# Tuning a nanobody against a planthopper Mss4-like protein

Target, an Mss4-like protein from Delphacidae: MEKEQTLNIDELKEENGKNKRKLVCSFCPSVILIAGDGLYTEIEFALPTMTKQKGSDEVVEDQLSRYWRVANMYDFHNVGFSNTVDRNGQKKYLTCAECDMGPIGFFDTETKLSYVALARVKHEQ

Starting nanobody (VHH): QVQLVESGGGLVQAGGSLRLSCAASGSIFIGLKMGWYRQAPGKQRDFLAVIRNHGSTRYADSVKGRFTISRDNAKNTAYLQMNSLKVEDTAVYYCAAKDMLNVDDEYWGQGTQVTVSS

Backbone model:
């Protein structure tokens, strides 16, 4: 899992802001999103530290700002929406549906937009 | 609430083939990860195959090369094509689904009997 500040965003996004590379789970080979379906977005949102999501009670958060925005949640290849919500009850967490590791991002229930943290996935050709 | 209905089970001779179907309702089908399991009498339920919304698949080693999972999103249906059947494949076969919107929930069909005679 890469720290956010070590990412070279120009190598990861196209000029139009779309993800140049497919997104892959950091803990298993599962594809999260193919190239071109996410839009680079800077938004401040803290995510709980990554752990196995089933039975998780983690309360420590990582402050993150670099996300792939996904407008159509059915573009995800292997993502689940957790019943666990953020402190405010306004967001759902996203997880890898294969290995249950996460959260890898969040879903905004009001706008219906999903956001995958750059730091929580691998970017592969 | 997702509902799953299996069909296509029956009696078949060893070496034969069957295609099982699983019709899904109660949710948007593209949001479902579809799977097949089986349970022989006195044994635990075994994983066979899974197909994800965009068509990628995974198989148990015991059925790789003989069984093929597929889906038809227009018909809200998943399939299990079973070839080169063996007596050991005799079991009740279950369709399962996970809805991406509720990852903690798993839905099951009623099961369909497959009997392979020698």
């Amino acid at each position: 899992m890469e720290k956010e500040q070590t990412l070279n965003i120009d190598e990861l996004k196209e000029e139009n802001g779309k993800n140049k590379r497919k997104l892959v789970c950091s803990f298993c080979p599962s594809v999260i999103l193919i190239a071109g379906d996410g839009l680079y977005t800077e938004i401040e949102f803290a995510l709980p530290t990554m752990t196995k999501q089933k039975g998780s009670d983690e309360v420590v958060e990582d402050q993150l700002s670099r996300y792939w925005r996904v407008a159509n949640m059915y573009d995800f290849h292997n993502v689940g929406f957790s019943n666990t919500v953020d402190r405010n009850g306004q967001k759902k967490y996203l997880t890898c549906a294969e290995c249950d590791m996460g959260p890898i991002g969040f879903f905004d229930t009001e706008t219906k937009l999903s956001y995958v943290a750059l730091a929580r996935v691998k970017h592969e050709q | 609430q997702v509902q799953l209905v299996e069909s296509g089970g029956g009696l078949v001779q060893a070496g034969g083939s069957l295609r099982l179907s699983c019709a899904a309702s109660g949710s948007i089908f593209i949001g479902l990860k579809m799977g097949w399991y089986r349970q022989a009498p006195g044994k635990q339920r075994d994983f066979l195959a899974v197909i994800r919304n965009h068509g990628s698949t995974r198989y148990a080693d015991s059925v790789k090369g003989r069984f093929t999972i597929s889906r038809d999103n227009a018909k809200n249906t998943a399939y299990l094509q079973m070839n080169s059947l063996k007596v050991e494949d005799t079991a009740v076969y279950y369709c399962a689904a996970k809805d991406m919107l509720n990852v903690d929930d798993e839905y099951w069909g009623q099961g369909t009997q497959v009997t392979v005679s020698s």

The site runs from a short helix (target Met73 to Asp75) through a loop and a strand carrying Phe81 to Asn83. Nearby lie target Lys92, Ala97 and the acidic Glu98 and Asp100. Initially, the nanobody's CDR1 rests on Tyr74, CDR2 reaches both the helix and Glu98, and CDR3 lies along the strand.

Every structure and effect on binding here comes from computation, not experiment. Numbering is sequential along each chain, with no antibody scheme. Swaps are always in the nanobody and are made on the current lead, the best design so far.

## 1. Arg52 to Lys and Arg58 to Pro

This mutant's affinity probably sinks below that of the starting design. Both CDR2 arginines form salt bridges with target Glu98. Lysine keeps the charge, while proline removes it and constrains the backbone. No reliable pose emerges, so the new contacts are unknown.

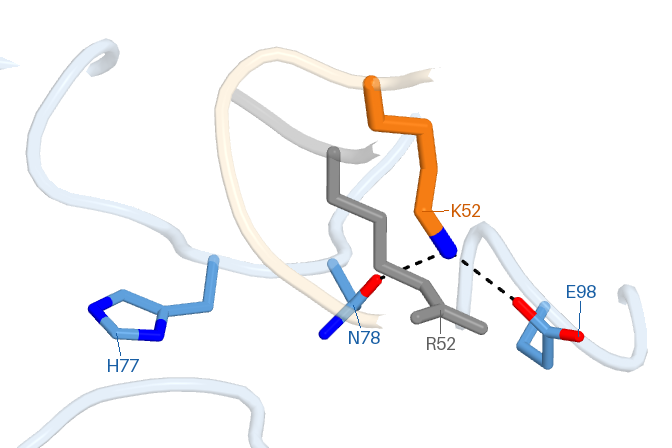
Arg52 to Lys near target His77, Asn78 and Glu98, with the old side chain gray, the new one orange and target residues blue. Here and below, any dashes link polar atoms that lie close in one sampled model; only those that persist from model to model count as bonds in the text.

## 2. Gly31 to Phe and Asn53 to Gln

With these swaps in place, the binder appears to underperform the current lead. Gly31 in CDR1 only grazes target Tyr74, and Asn53 in CDR2 hydrogen-bonds to the backbone of target Phe76. Both replacements are larger, but the model cannot place the mutant with confidence, and either could be responsible.

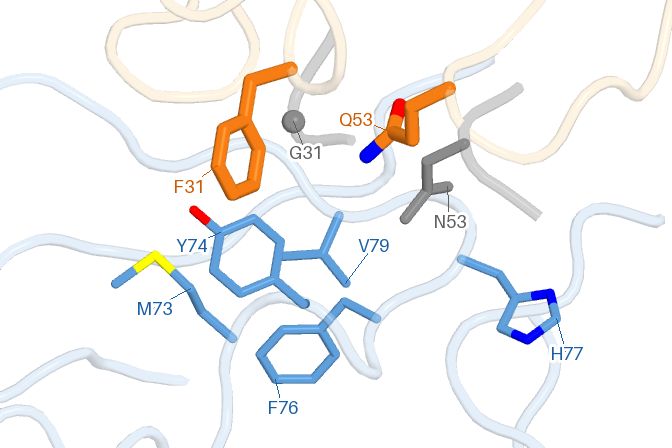
Gly31 to Phe and Asn53 to Gln, with target Met73, Tyr74, Phe76, His77 and Val79.

## 3. Val103 to His

If this CDR3 swap is made, binding is likely to be better. Valine packs against target Gly80 and Phe81. Histidine packs against Gly80 and Ala97, pairs backbone to backbone with Phe81, and hydrogen-bonds to Asp100. A ring that can both pack and donate a hydrogen bond seems to suit this acidic edge. This mutant becomes the current lead.

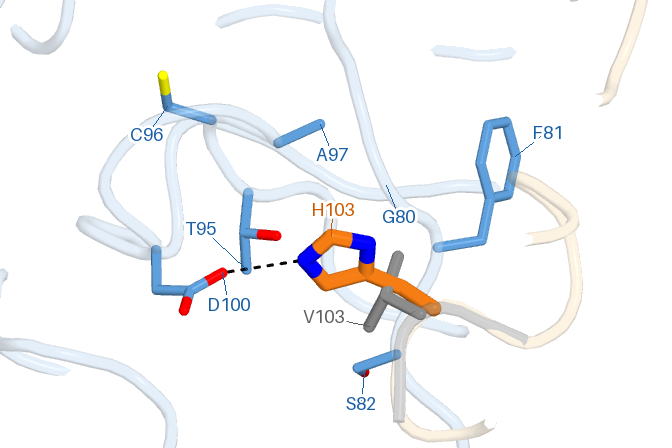
Val103 to His among target residues including Gly80, Phe81, Ala97 and Asp100.

## 4. His54 to Gly and Leu101 to Ile

The predicted result of this pair is a large loss of binding. His54 in CDR2 packs on target His77 and bonds to the Tyr74 backbone, while Leu101 in CDR3 packs on target Met73 and Phe81. Glycine removes a side chain and isoleucine moves a branch toward the backbone. Without a trustworthy pose, neither can be singled out.

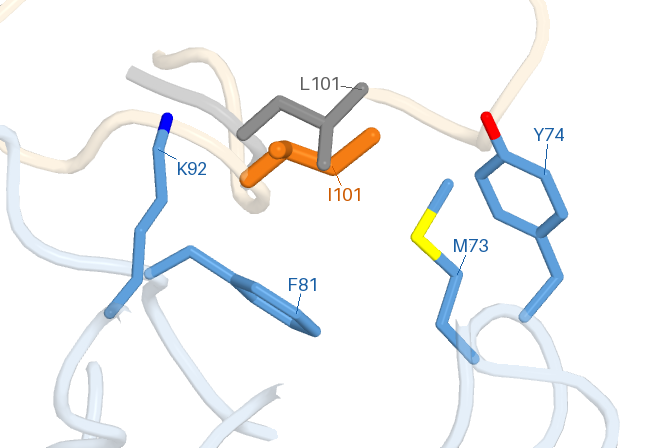
Leu101 to Ile, overlaid on the earlier design's pose, with target Met73, Tyr74, Phe81 and Lys92.

## 5. Lys33 to Arg and Leu101 to Met

With these swaps, the binder's modelled hold on the target tightens. Lys33 in CDR1 bonds to the backbone of target Ala97, whereas arginine packs on Ala97, hydrogen-bonds to Asn78 and forms a salt bridge with Glu98. Flexible Met101 keeps leucine's contacts and adds packing on target Lys92 and Phe107. Either could supply the gain, and both carry forward.

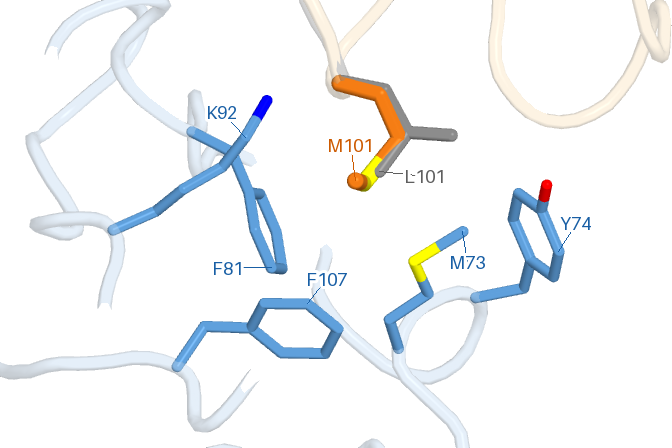
Leu101 to Met, with target Met73, Tyr74, Phe81, Lys92 and Phe107.

## 6. Asp104 to Thr

This mutant's affinity probably falls below the current lead's. Asp104 in CDR3 packs on target Asn83 and hydrogen-bonds to its backbone. Threonine still bonds to Asn83 but loses the packing and the backbone bond, suggesting that being polar is not enough here.

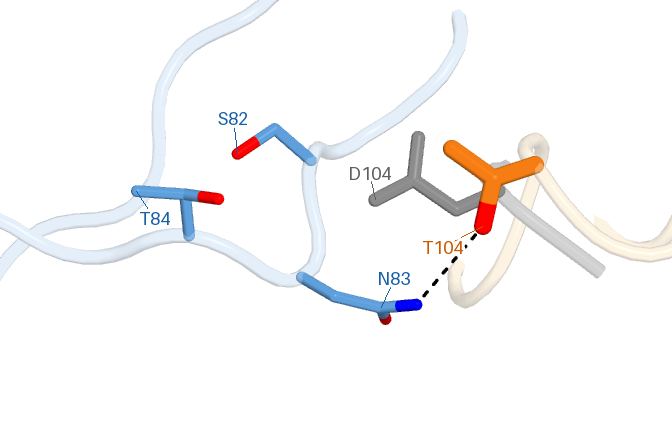
Asp104 to Thr beside target Ser82, Asn83 and Thr84.

## 7. Arg58 to Ser and Asn102 to Ser

With both serines in place, the binder appears to fall far short of the current lead. Ser58 loses the salt bridge to target Glu98, and position 102 in CDR3 makes only glancing contact before or after. Elsewhere, the nanobody's Met100 slips off target Phe81 and its Met101 off Lys92. Lost charge and a shifted CDR3 may both contribute.

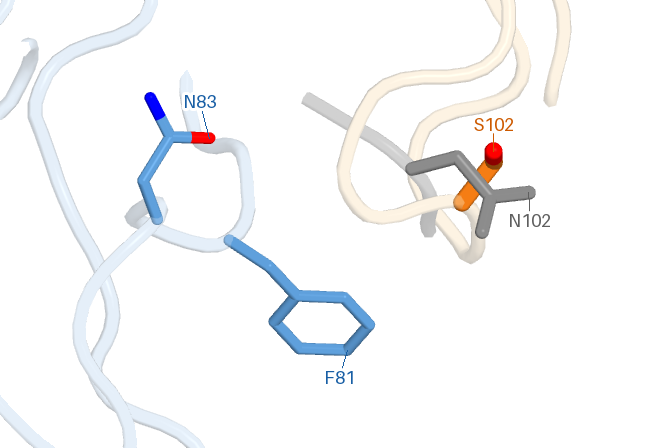
Asn102 to Ser near target Phe81 and Asn83.

## 8. Met101 to Leu and His103 to Val

If both positions revert, binding is likely to be much poorer. Leu101 keeps only target Met73, losing Phe81, Lys92 and Phe107. Val103 still pairs with the target strand but gives up Ala97 and the bond to Asp100. This agrees with the benefit of His103 in mutant 3, though Met101's share remains unknown.

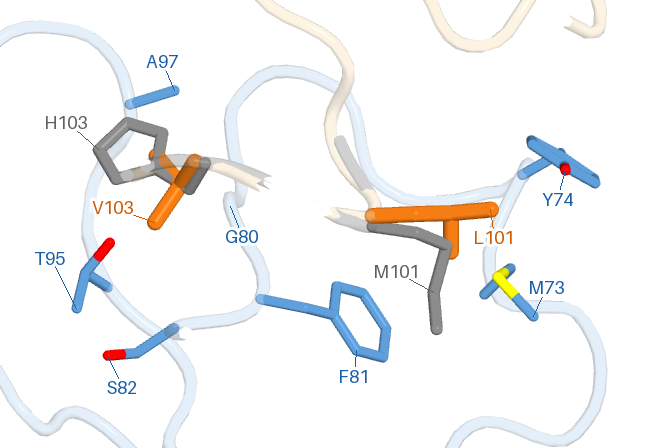
Met101 to Leu and His103 to Val, with target residues including Met73, Gly80, Phe81 and Ala97.

## 9. Arg58 to Lys

This swap has no clear net effect on predicted binding. Lysine preserves the salt bridge with target Glu98, so a positive charge on a long side chain seems sufficient. The current lead keeps its arginine.

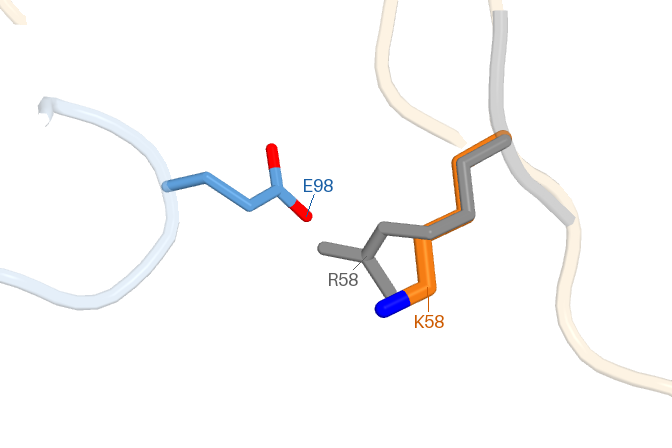
Arg58 to Lys beside target Glu98.

## 10. Gly31 to Tyr and Asn53 to Ile

With this pair, the hold on the target is expected to tighten. Tyr31 packs on target Met73 and Tyr74, where glycine offered almost nothing. Ile53 trades the bond to target Phe76 for packing on Tyr74 and a backbone hydrogen bond to it. Covering the helix's nonpolar surface plausibly outweighs some lost CDR3 packing, and both swaps carry forward. Mutant 2 also had a ring at 31, so the hydroxyl or the partner at 53 may matter.

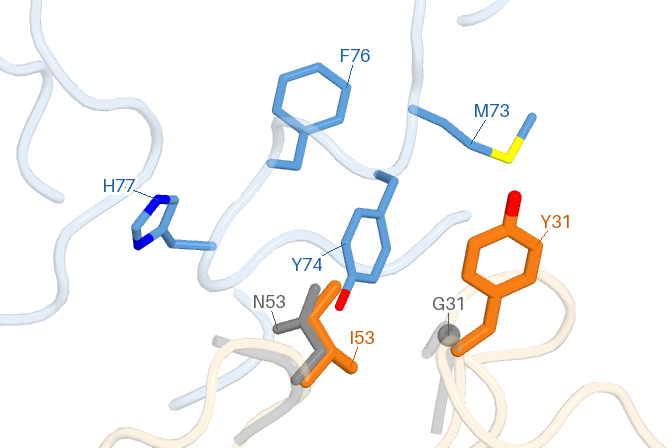
Gly31 to Tyr and Asn53 to Ile, with target Met73, Tyr74, Phe76 and His77.

## 11. His54 to Arg and Arg58 to His

This mutant's affinity probably drops far below the current lead's. Arg54 keeps histidine's contacts with target Tyr74 but loses the bond to the Phe76 backbone, and hydrogen-bonds to His77 instead of packing on it. His58, shorter and mostly neutral, loses target Glu98. Either change could be costly.

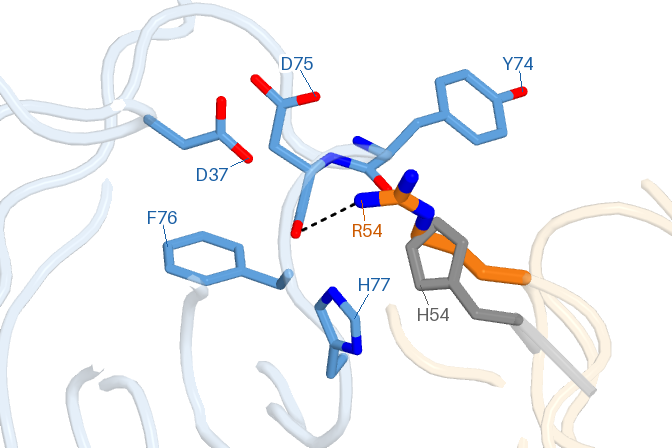
His54 to Arg, with target Asp37, Tyr74, Asp75, Phe76 and His77.

## 12. Tyr31 to Ile

With isoleucine in place, the binder appears to do far worse than the current lead. Tyrosine's packing on target Met73 and Tyr74 gives way to no lasting contact. The nanobody also loses Ile53's bond to Tyr74 and Arg58's salt bridge. Hydrophobicity alone seems insufficient without tyrosine's reach and flat face.

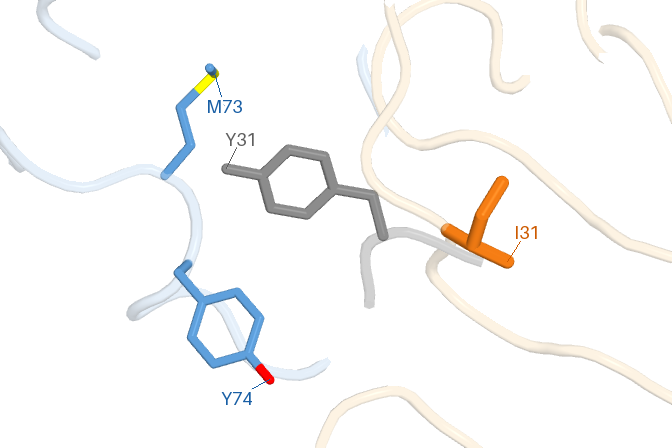
Tyr31 to Ile beside target Met73 and Tyr74.

## 13. Asp104 to Gly

If this side chain is removed, binding is likely to be much poorer. In the current lead, Asp104 packs on and hydrogen-bonds to both target Ser82 and Asn83. The mutant has no dependable pose. Glycine may both remove an anchor and leave CDR3 too flexible.

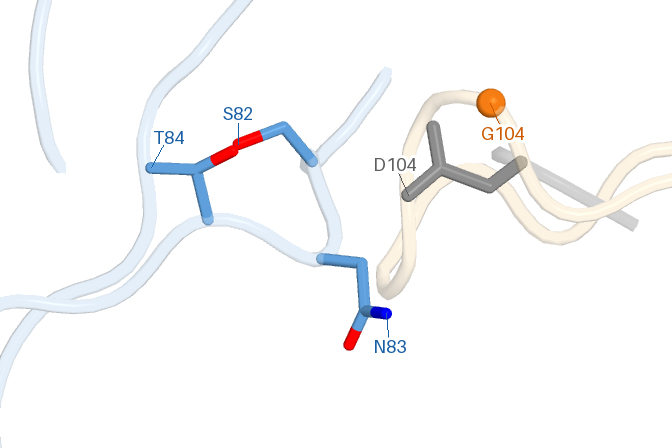
Asp104 to Gly near target Ser82, Asn83 and Thr84.

## 14. Asn102 to Phe

This swap brings a severe predicted loss of binding. Asn102 merely brushes target Phe81, Asn83 and Lys92, so its contacts do not explain the result, and the mutant's pose is uncertain. The ring might crowd the interface or reshape the loop.

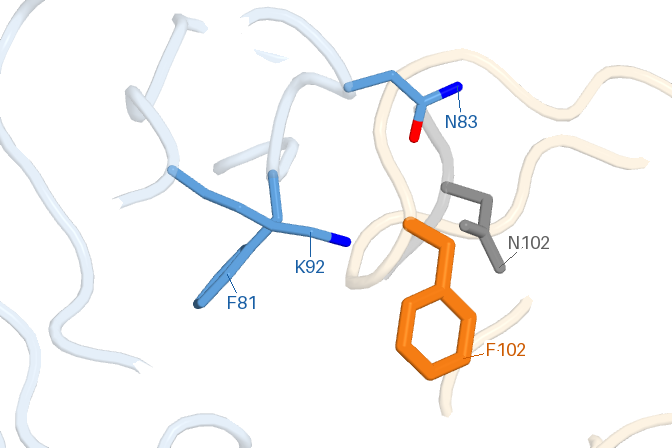
Asn102 to Phe, overlaid on the earlier design's pose, with target Phe81, Asn83 and Lys92.

## 15. Ile30 to Ala and Asp104 to Glu

With these swaps, the modelled hold loosens sharply. Ala30 in CDR1 loses most of isoleucine's packing on target Tyr74. Glu104 retains aspartate's charge and most of its contacts, but not the hydrogen bond to target Ser82. The two losses cannot be separated.

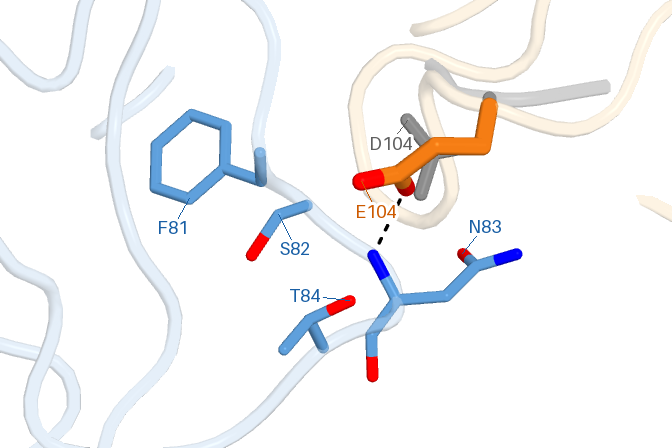
Asp104 to Glu, with target Phe81, Ser82, Asn83 and Thr84.

## 16. His54 to Glu and His103 to Glu

This mutant's affinity probably sinks far below the current lead's. His54 normally bonds to the backbone of target Tyr74 and Phe76, and His103 to target Asp100. Glutamate is a poor hydrogen-bond donor and could be repelled by Asp100, but no convincing pose is available to check this.

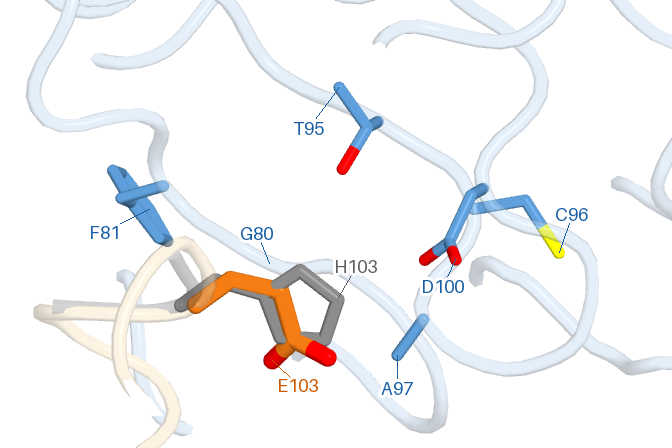
His103 to Glu, with target residues including Gly80, Phe81, Ala97 and Asp100.

## What this target wants

The best design is mutant 10, predicted to bind far better than the start, with a confidently modelled interface. It combines Gly31 to Tyr, Lys33 to Arg, Asn53 to Ile, Leu101 to Met and Val103 to His.

Final sequence: QVQLVESGGGLVQAGGSLRLSCAASGSIFIYLRMGWYRQAPGKQRDFLAVIRIHGSTRYADSVKGRFTISRDNAKNTAYLQMNSLKVEDTAVYYCAAKDMMNHDDEYWGQGTQVTVSS

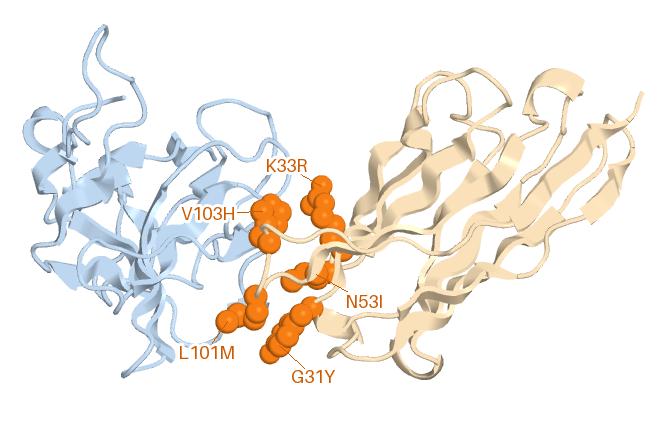
The final complex, with the target pale blue, the binder pale orange and side chains that differ from the start as orange spheres.

The predictions favor nonpolar cover over target Met73, Tyr74 and Phe81, supplied by the nanobody's Ile30, Tyr31, Ile53, Met100 and Met101, with His54 bonding to the target backbone alongside. Around target Glu98 they favor long, positive side chains: arginine at binder positions 33 and 52, and arginine or lysine at 58. In CDR3 they favor histidine at 103, facing target Asp100, and aspartate at 104, against target Ser82 and Asn83.

Single swaps argue against isoleucine at 31, valine at 103, phenylalanine at 102, and threonine or glycine at 104. Shrinking Ile30, replacing His54 or removing the charge at 58 also looks risky in the predictions, although each was tried only alongside another swap.